Scientist: Which surface does this antibody Fv cover on the DUF1127 domain-containing protein from Rhodobacterales?

Target: MAQVINFPSATTTSGFGHGLFSAIARAVADYRLFLRTLTELRALNDRELRDLGISRYSIREIAYDSVYGR

Starting design: VH: QVQLKQSGPGLVQPGGSLSITCTVSGFPLTGYNVHWVRQSPGKGLEWLGVIWSDDDTRYNTPFTSRLSINKDNSKSQVFFKMNSLQSNDTAIYYCARVNRHGYVNLVYWGQGTLVTVSA VL: DIQMTQSPVILSVSPGERVSFSCRASQSLIFFQHWYQQRTNGSPRLLIKYLRSLESGIPSRFSGSGSGTDFTLSINSVESEDIADYYCQQVGPGSYTFGAGTKLELK

A model of the two together, with the target as the first chain:
């Protein structure tokens, strides 16, 4: 059985502005995920970064790419 | 063109040792990390360890006592050695490389080496 | 260590159908989640990196989503070349774990 999985929407009703609220909610969620990932990677010590194969100088790029693609 | 070529299949008796050579081309071992992953009927895909560009290594906890990864940068070869094999170590063993610096997504894979541990 | 549980074990679909693969982590993932495809007698092939980013050369019919403990790979219109096994992976410091896989087959 194939299934489409959707993230919860913050919408309370259908109507004017529904698609706009969903787009804003998604953008906010993406930015929060970027900030959380950035914070978590920056909290790692040198050994932990090495386990991931990540340079401390690349943390921002990696956090950005992991959320926004590429 | 990036390629990873592995030495051929092995038959190992219980308690024996396994050696696999991964010969790489299209990139220098001094600039990239090489990972090892195995695939078995019982556990599926299982990460085993990594050798970093500077020769440092990290092994998955269950394997730390019996796994050794080394390399020869000038020959573009990575050497995988594991001791004390048992029947549940029967698997296809892969060497693999990340796409680029700072990423842990395995894009380039060797063809795999089937290792059979006879009961 | 973090366990990744994939379900179902087998998906049977007709060409052109939409299909979704489920992967659940034993605890909330902080860092990274990837998806791999493996055709019969082939090596694993990276499909989706970082939860939802397509690897170069992967068709746009593939997509990834999820958060926390629940992750999904979707194919919006299955083609015959998509017949393969699919594996989820999580990556964190000292922690690299794959799911047991889901087999995709055509009816």
């Amino acid at each position: 059985m194939a299934q489409v999985i959707n993230f919860p929407s913050a919408t309370t009703t259908s109507g004017f502005g529904h698609g706009l609220f969903s787009a804003i909610a998604r953008a906010v969620a993406d930015y929060r995920l970027f900030l959380r990932t950035l914070t978590e990677l920056r909290a790692l010590n040198d050994r932990e970064l090495r386990d991931l194969g990540i340079s401390r100088y690349s943390i921002r790029e990696i956090a950005y790419d992991s959320v926004y693609g590429r | 063109q990036v390629q990873l070529k592995q030495s051929g299949p092995g038959l190992v008796q219980p308690g024996g040792s396994l050696s696999i050579t991964c010969t790489v081309s299209g990139f220098p071992l001094t600039g990239y990390n090489v990972h090892w992953v195995r695939q078995s009927p019982g556990k599926g895909l299982e990460w085993l360890g990594v050798i970093w560009s500077d020769d440092d290594t990290r092994y998955n906890t269950p394997f730390t006592s019996r796994l050794s990864i080394n390399k020869d940068n000038s020959k573009s070869q990575v050497f995988f050695k594991m001791n004390s094999l048992q029947s549940n170590d029967t698997a296809i063993y892969y060497c693999a490389r990340v796409n680029r610096h700072g990423y842990v997504n395995l894009v380039y894979w060797g063809q795999g080496t089937l290792v059979t541990v006879s009961a | 260590d973090i366990q990744m549980t994939q379900s179902p074990v087998i998906l049977s679909v007709s060409p052109g159908e939409r299909v979704s693969f489920s992967c659940r982590a034993s605890q909330s993932l902080i860092f990274f989640q990837h998806w791999y495809q493996q055709r019969t007698n082939g090596s694993p092939r990276l499909l989706i990196k970082y939860l939802r980013s397509l690897e170069s050369g992967i068709p746009s019919r593939f997509s990834g989503s999820g958060s926390g403990t629940d992750f999904t790979l979707s194919i919006n219109s299955v083609e015959s070349e998509d017949i393969a096994d699919y594996y989820c992976q999580q990556v964190g410091p000292g922690s690299y774990t794959f799911g047991a896989g889901t087999k995709l087959e055509l009816k």

Colleague: Mostly helices and a connecting loop, with hydrophobic Leu41, Leu44, Leu52 and Ile62 among charged Asp30, Glu40, Arg50 and Asp51. Nothing here is made or tested; structures and binding effects alike are predicted. Numbering runs sequentially along each chain, and residues without a heavy-chain or light-chain label are the target's.

Scientist: Heavy-chain Gly102Asn changes a backbone partner of Gly53; light-chain Ile30Glu and Arg52Asn change contacts with Glu40 and Asp30. Is predicted binding unaffected?

Colleague: No, it drops, so the starting design remains the running best. Heavy-chain Asn102 meets Ile54, but the Asp30 salt bridge disappears and light-chain Glu30 sits near Glu40, probably repelling it.

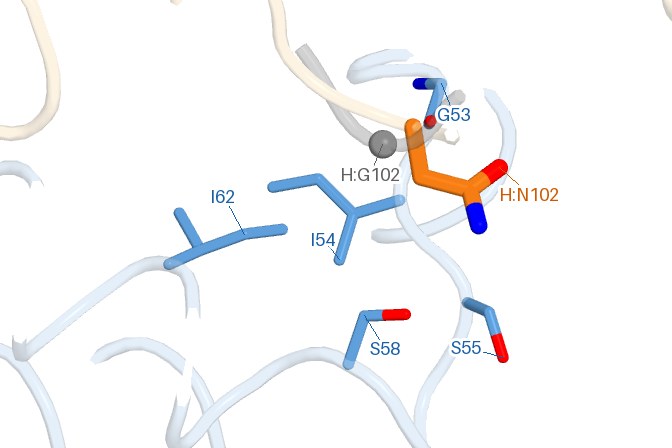
Heavy-chain Gly102Asn near Gly53 and Ile54, with the old side chain gray, the new orange and target residues blue. Dashes in these pictures mark polar contacts in a single prediction; the text goes by what most predictions agree on, which may be fewer bonds.

Scientist: Suppose we take heavy-chain Asp56Gln, at an Arg50 salt bridge, with light-chain Tyr50Thr against Ser66 and Pro93Lys against Leu44, Glu48 and Leu52. Which way does binding move?

Colleague: Downward, most likely. No reliable pose emerges, so contacts cannot explain it, though lysine seems ill-suited to those leucines.

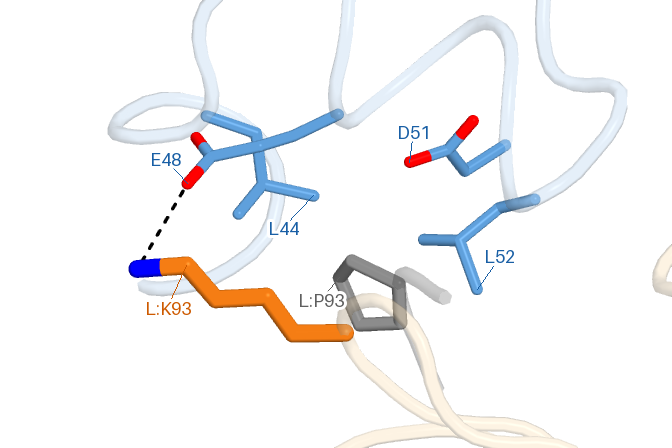
Light-chain Pro93Lys near Leu44, Glu48 and Leu52.

Scientist: Evaluate light-chain Ile30Asn, Phe31His, Arg52Ala and Gly94Ser. The originals touch Glu40, the Leu41 patch, Asp30 and Asp51, respectively.

Colleague: That candidate probably falls far below the running best. Its placement is uncertain, but giving up hydrophobic packing and a salt bridge together could be costly.

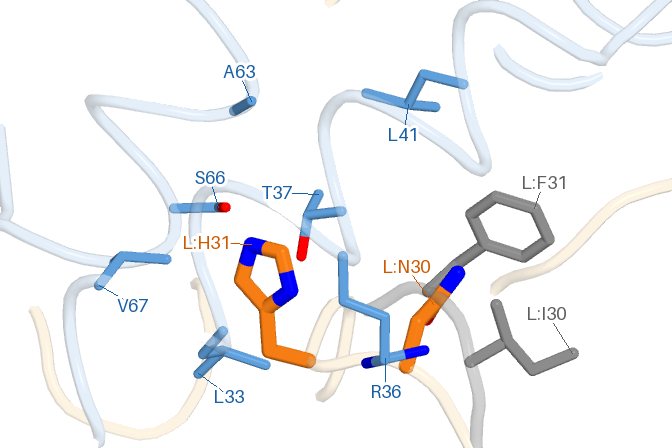
Light-chain Phe31His and Ile30Asn overlaid on the earlier pose, near Thr37 and Leu41.

Scientist: Heavy-chain Asp54Trp replaces an Arg50 salt bridge; heavy-chain His101Tyr and light-chain Leu29Met change residues grazing Gly53 and Arg36. True or false: binding weakens?

Colleague: True, as predicted. The pose is unresolved, though tryptophan cannot replace aspartate's charge.

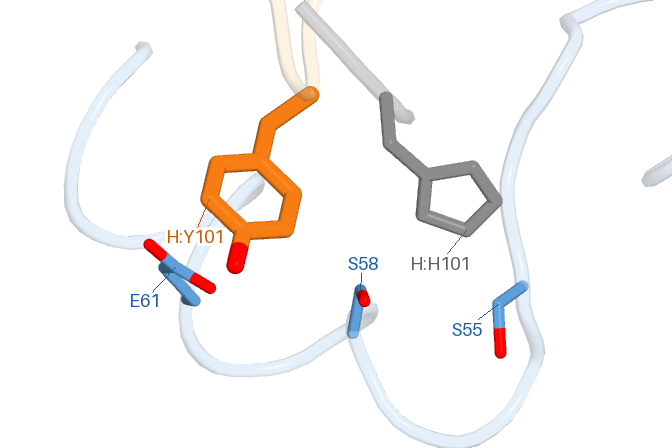
Heavy-chain His101Tyr overlaid on the earlier pose, near Ser58 and Glu61.

Scientist: Heavy-chain Gly102Asn returns at Gly53, with heavy-chain Tyr103Asn at Ile62 and Asp65, and light-chain Phe31Pro at Glu40, Leu41 and Leu44. Does binding stay unchanged?

Colleague: No, it is predicted to rise, and this becomes the running best. The pose shifts: heavy-chain Asn103 pairs backbones with Leu52, light-chain Pro31 meets Leu33 and Thr37, and light-chain Ile30 reaches Leu41. Smaller side chains may permit this reseating, but no single swap earns the credit.

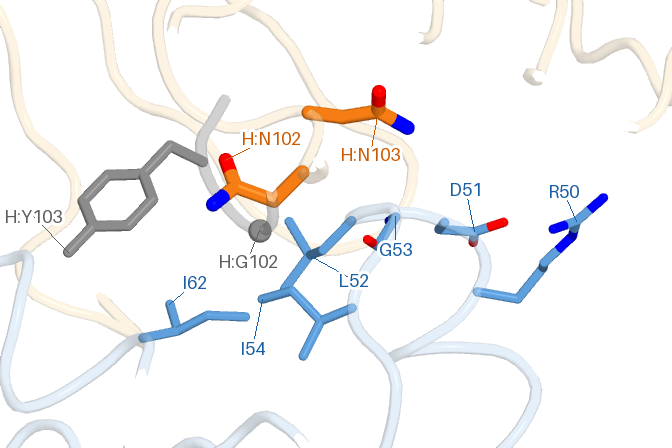
Heavy-chain Tyr103Asn and Gly102Asn near Leu52 and Gly53, with the old binder overlaid on the new pose.

Scientist: Imagine adding heavy-chain Trp52Phe at Arg50 and Asp51, heavy-chain His101Arg skimming Gly53, and light-chain Ser53Gln at Ser66's backbone. Where does binding go?

Colleague: Upward, most likely, and all three carry forward. Heavy-chain Phe52 rests on Gly53, which heavy-chain Arg101 only skims. Light-chain Gln53 hydrogen-bonds to the backbones of both Asp65 and Ser66, so its longer reach may help.

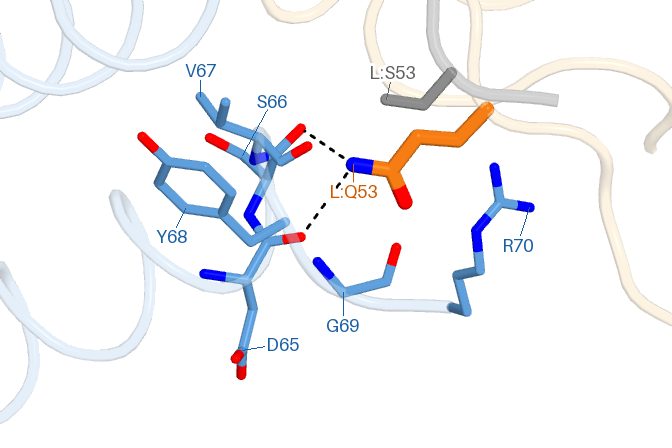
Light-chain Ser53Gln near Asp65 and Ser66.

Scientist: Assess heavy-chain Arg101Lys by Gly53, with light-chain Pro31Val on Leu33 and Thr37, and light-chain Tyr96Arg at Asp51's backbone.

Colleague: It probably underperforms. Light-chain Arg96 bonds to the Asp51 and Leu52 backbones, but light-chain Val31 moves onto Leu41 while light-chain Ile30 loses its Glu40 and Leu41 contacts. Proline may hold that loop better.

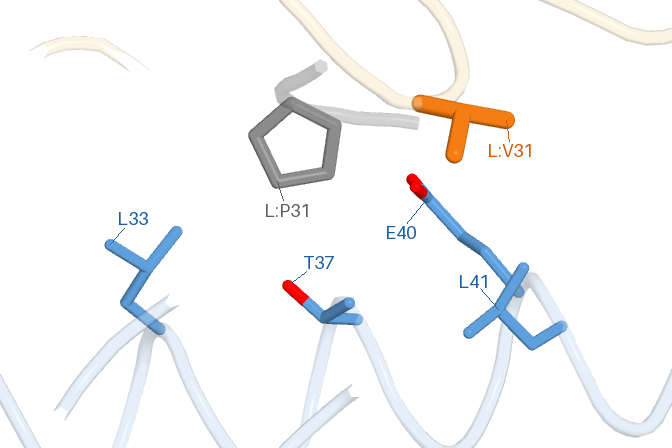
Light-chain Pro31Val near Leu33, Thr37 and Leu41.

Scientist: Light-chain Arg52Leu, Pro93Ile and Tyr96Phe alter the Asp30 salt bridge, packing around Leu52 and the Asp51 backbone bond. Is it true that binding weakens?

Colleague: Yes, sharply, in the prediction. Light-chain Ile93 keeps Leu44 and Glu48 but misses Leu52. Both polar links vanish, plausibly because leucine lacks the charge and phenylalanine the hydroxyl.

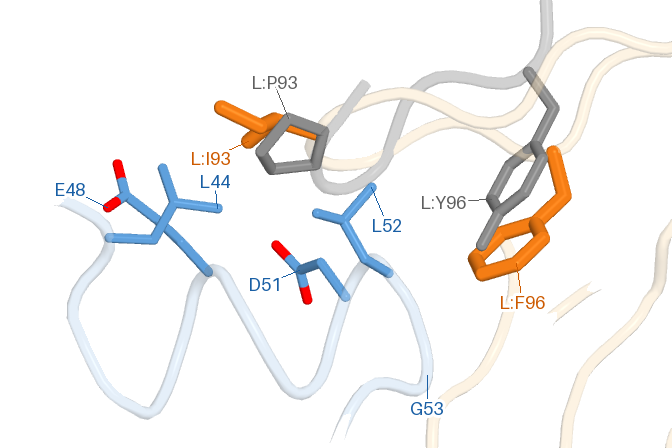
Light-chain Pro93Ile and Tyr96Phe near Leu44, Asp51 and Leu52.

Scientist: Heavy-chain Asn103Gln changes a residue now without steady contact, heavy-chain Val104Ile one brushing Leu52 and Ile54, and light-chain Ile30Glu one touching Glu40, Leu41 and Leu44. Is binding unaffected?

Colleague: Essentially, by prediction, so the running best stays. Heavy-chain Ile104 settles on Leu52, and light-chain Glu30 forms a salt bridge with Arg36, perhaps offsetting its lost contacts.

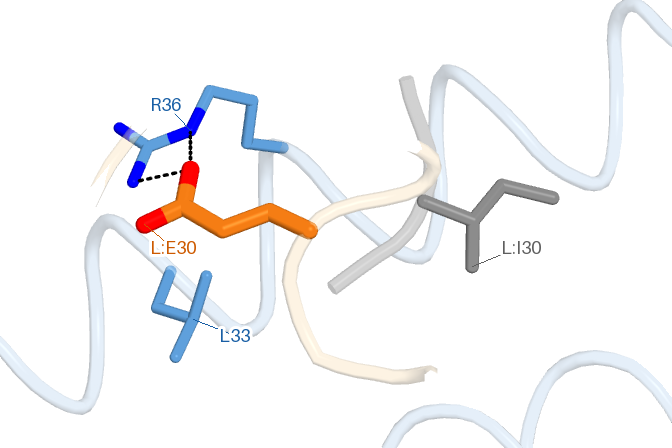
Light-chain Ile30Glu near Leu33 and Arg36, with the old binder overlaid on the new pose.

Scientist: What if the running best acquires heavy-chain Arg58Ala and light-chain Tyr96Gly, both at Asp51 partners, plus light-chain Tyr50Phe against Ser66?

Colleague: Expect binding to fall steeply. Light-chain Phe50 still covers Ser66, but Asp51 loses both its salt bridge and its backbone bond, suggesting it is an anchor.

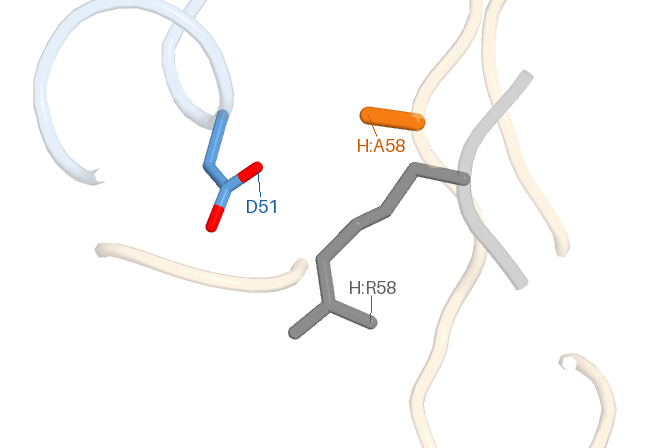
Heavy-chain Arg58Ala near Asp51.

Scientist: Evaluate heavy-chain Asn102Gln on Ile62, with light-chain Phe32Leu on Thr37 and Leu41, and light-chain Gly94Arg beside Asp51.

Colleague: It probably does much worse. Heavy-chain Gln102 bonds to Ser58, but light-chain Arg94 finds no steady partner and light-chain Leu32 switches to Leu52. The ring may be needed to reach Leu41.

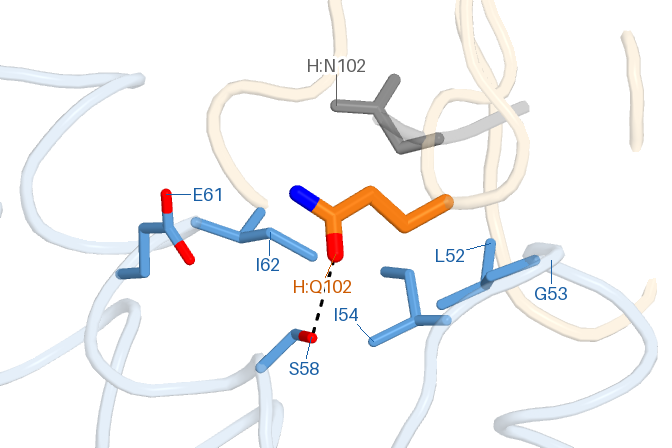
Heavy-chain Asn102Gln near Ser58 and Ile62.

Scientist: Heavy-chain Arg58Asn and light-chain Arg52Ile replace the Asp51 and Asp30 salt bridges; light-chain Lys49Asp changes a residue grazing Arg70. True or false: binding loosens?

Colleague: True, and greatly, as modelled. Heavy-chain Asn58 hydrogen-bonds to Asp51, but both bridges go, as do light-chain Gln53's backbone bonds. These aspartates seem to favor positive partners.

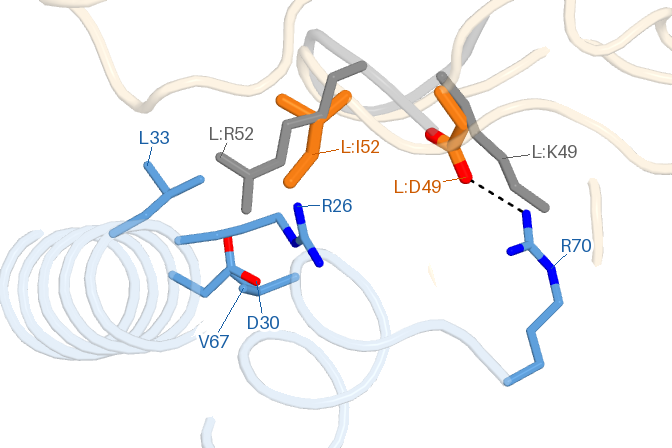
Light-chain Arg52Ile and Lys49Asp near Asp30 and Arg70.

Scientist: Would light-chain Phe32Leu, Tyr50Asp and Gly92Lys leave binding alone? The originals touch Thr37 and Leu41, Ser66, and, faintly, Leu52.

Colleague: No, a large drop is predicted. Light-chain Leu32 again abandons Leu41, a likely cost. Light-chain Asp50 keeps Ser66, but light-chain Gln53 loses its bond there.

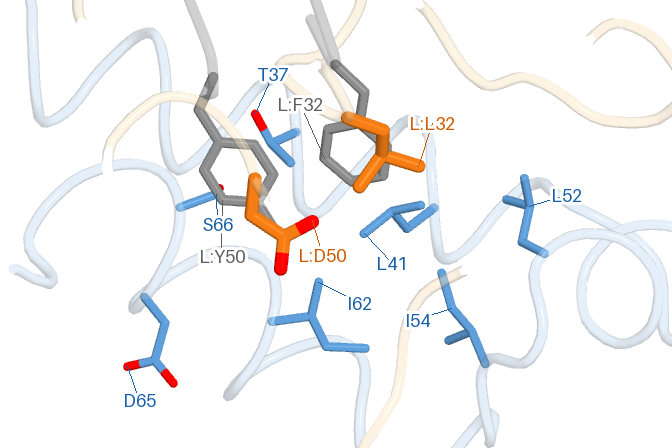
Light-chain Phe32Leu and Tyr50Asp near Leu41, Leu52 and Ser66.

Scientist: Suppose we combine heavy-chain Arg58Lys at the Asp51 bridge, Val104Ile by Leu52 and Ile54, and Asn105Ile, without steady contact, with light-chain Leu29Phe skirting Glu40. Which direction?

Colleague: Most likely upward, giving a new running best. Heavy-chain Lys58 preserves the bridge, heavy-chain Ile104 rests on Ile54, and light-chain Phe32 gains Ile62. Fuller packing may contribute, although heavy-chain Val104Ile also appeared in a candidate without gain. The other two swaps make no steady contact.

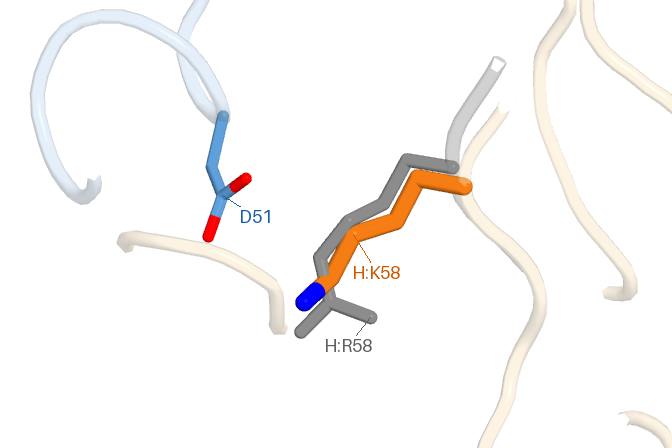
Heavy-chain Arg58Lys near Asp51.

Scientist: Assess light-chain Ile30Glu on Thr37, Glu40 and Leu41, with light-chain Gly92Asp near Leu52 and Tyr96Arg at Asp51's backbone.

Colleague: It probably trails the running best. The Asp51 bond survives and light-chain Glu30 pairs with Arg36, but that apparently brings no net benefit once isoleucine's packing is gone.

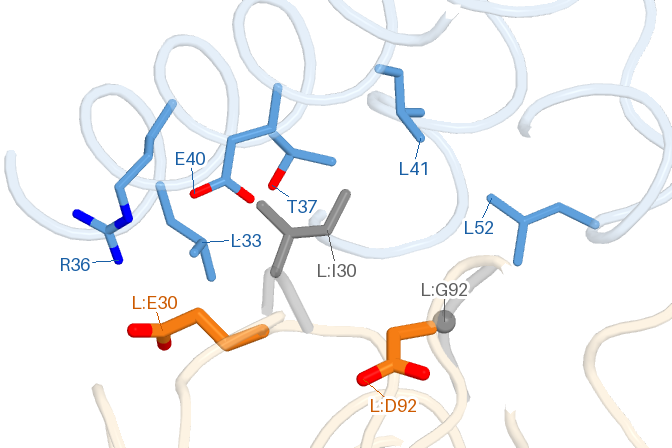
Light-chain Ile30Glu and Gly92Asp near Arg36, Leu41 and Leu52.

Scientist: Take heavy-chain Phe52Tyr on Arg50 and Arg101Tyr by Gly53, with light-chain Pro93Gln on Leu44, Glu48 and Leu52. True or false: binding weakens?

Colleague: True; it is computed to be much weaker. Both tyrosines retain the old contacts, while light-chain Gln93 holds none, suggesting compact proline suits that patch.

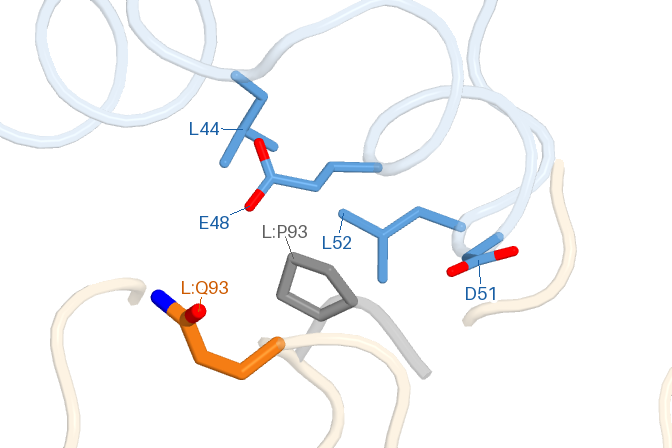
Light-chain Pro93Gln near Leu44, Glu48 and Leu52.

Scientist: Light-chain Pro31Asn changes packing on Leu33 and Thr37, Phe32Tyr on Leu41, Ile62 and Ser66, and Gly94Tyr a faint Asp51 contact. Is binding unchanged?

Colleague: No, predicted binding falls markedly. Light-chain Asn31 and Tyr94 bond to Ser66's backbone and Glu48, but light-chain Tyr32 keeps only Leu41 and light-chain Pro93 loses Leu52. The new hydrogen bonds apparently cannot repay the lost packing.

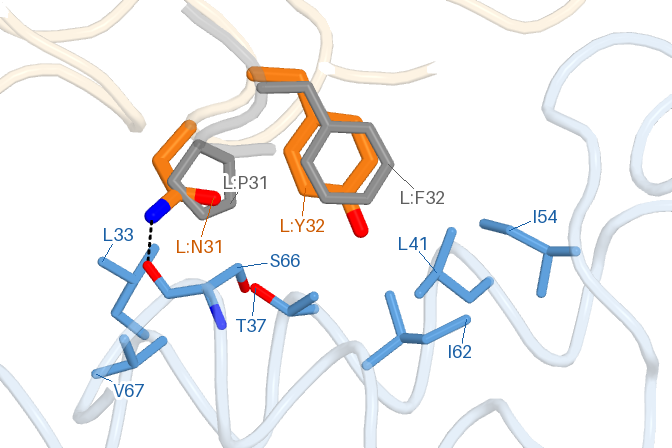
Light-chain Phe32Tyr and Pro31Asn near Leu41, Ile62 and Ser66.

Scientist: Imagine heavy-chain Phe52Gln and Asp56Tyr, both at Arg50 partners, heavy-chain Asn102Leu on Gly53, and light-chain Phe32Asn on Leu41, Ile62 and Ser66. Where does binding head?

Colleague: Far downward, most likely. Heavy-chain Gln52 and Tyr56 make hydrogen bonds, and heavy-chain Leu102 reaches Ile62. However, an Arg50 salt bridge goes, light-chain Asn32 disengages and heavy-chain Asn103 releases Asp51 and Leu52, any of which could matter.

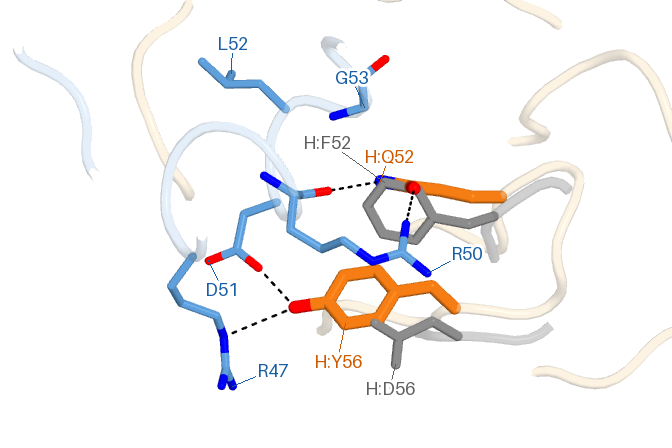
Heavy-chain Phe52Gln and Asp56Tyr near Arg50 and Asp51, with the old binder overlaid on the new pose.

Scientist: Which design is best overall?

Colleague: The one carrying heavy-chain Trp52Phe, Arg58Lys, His101Arg, Gly102Asn, Tyr103Asn, Val104Ile and Asn105Ile, with light-chain Leu29Phe, Phe31Pro and Ser53Gln. It is predicted to bind far better than the start, with moderate confidence in its interface.

Final design: VH: QVQLKQSGPGLVQPGGSLSITCTVSGFPLTGYNVHWVRQSPGKGLEWLGVIFSDDDTKYNTPFTSRLSINKDNSKSQVFFKMNSLQSNDTAIYYCARVNRRNNIILVYWGQGTLVTVSA VL: DIQMTQSPVILSVSPGERVSFSCRASQSFIPFQHWYQQRTNGSPRLLIKYLRQLESGIPSRFSGSGSGTDFTLSINSVESEDIADYYCQQVGPGSYTFGAGTKLELK

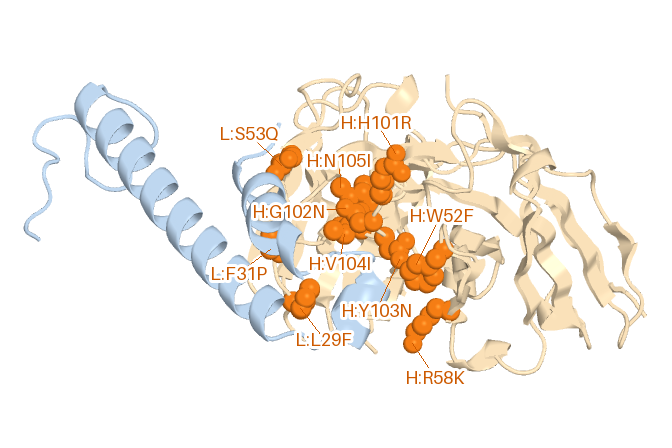
The final complex, with the target pale blue, the binder pale orange and changed side chains as orange spheres.

Scientist: What does this target want from a binder?

Colleague: The predictions favor nonpolar packing with matched charges around it, though grouped swaps make individual roles inferences. Light-chain Ile30, Pro31, Phe32 and Pro93, with heavy-chain Ile104, cover the hydrophobic surface from Leu33 to Ile62. Asp30 favors positive light-chain Arg52, Asp51 positive heavy-chain Lys58, and Arg50 acidic heavy-chain Asp54 and Asp56. Exposed target backbone suits heavy-chain Asn103 and light-chain Gln53 and Tyr96. Avoid neutralizing those salt bridges or trading light-chain Phe32 and Pro93 away, even for new hydrogen bonds nearby.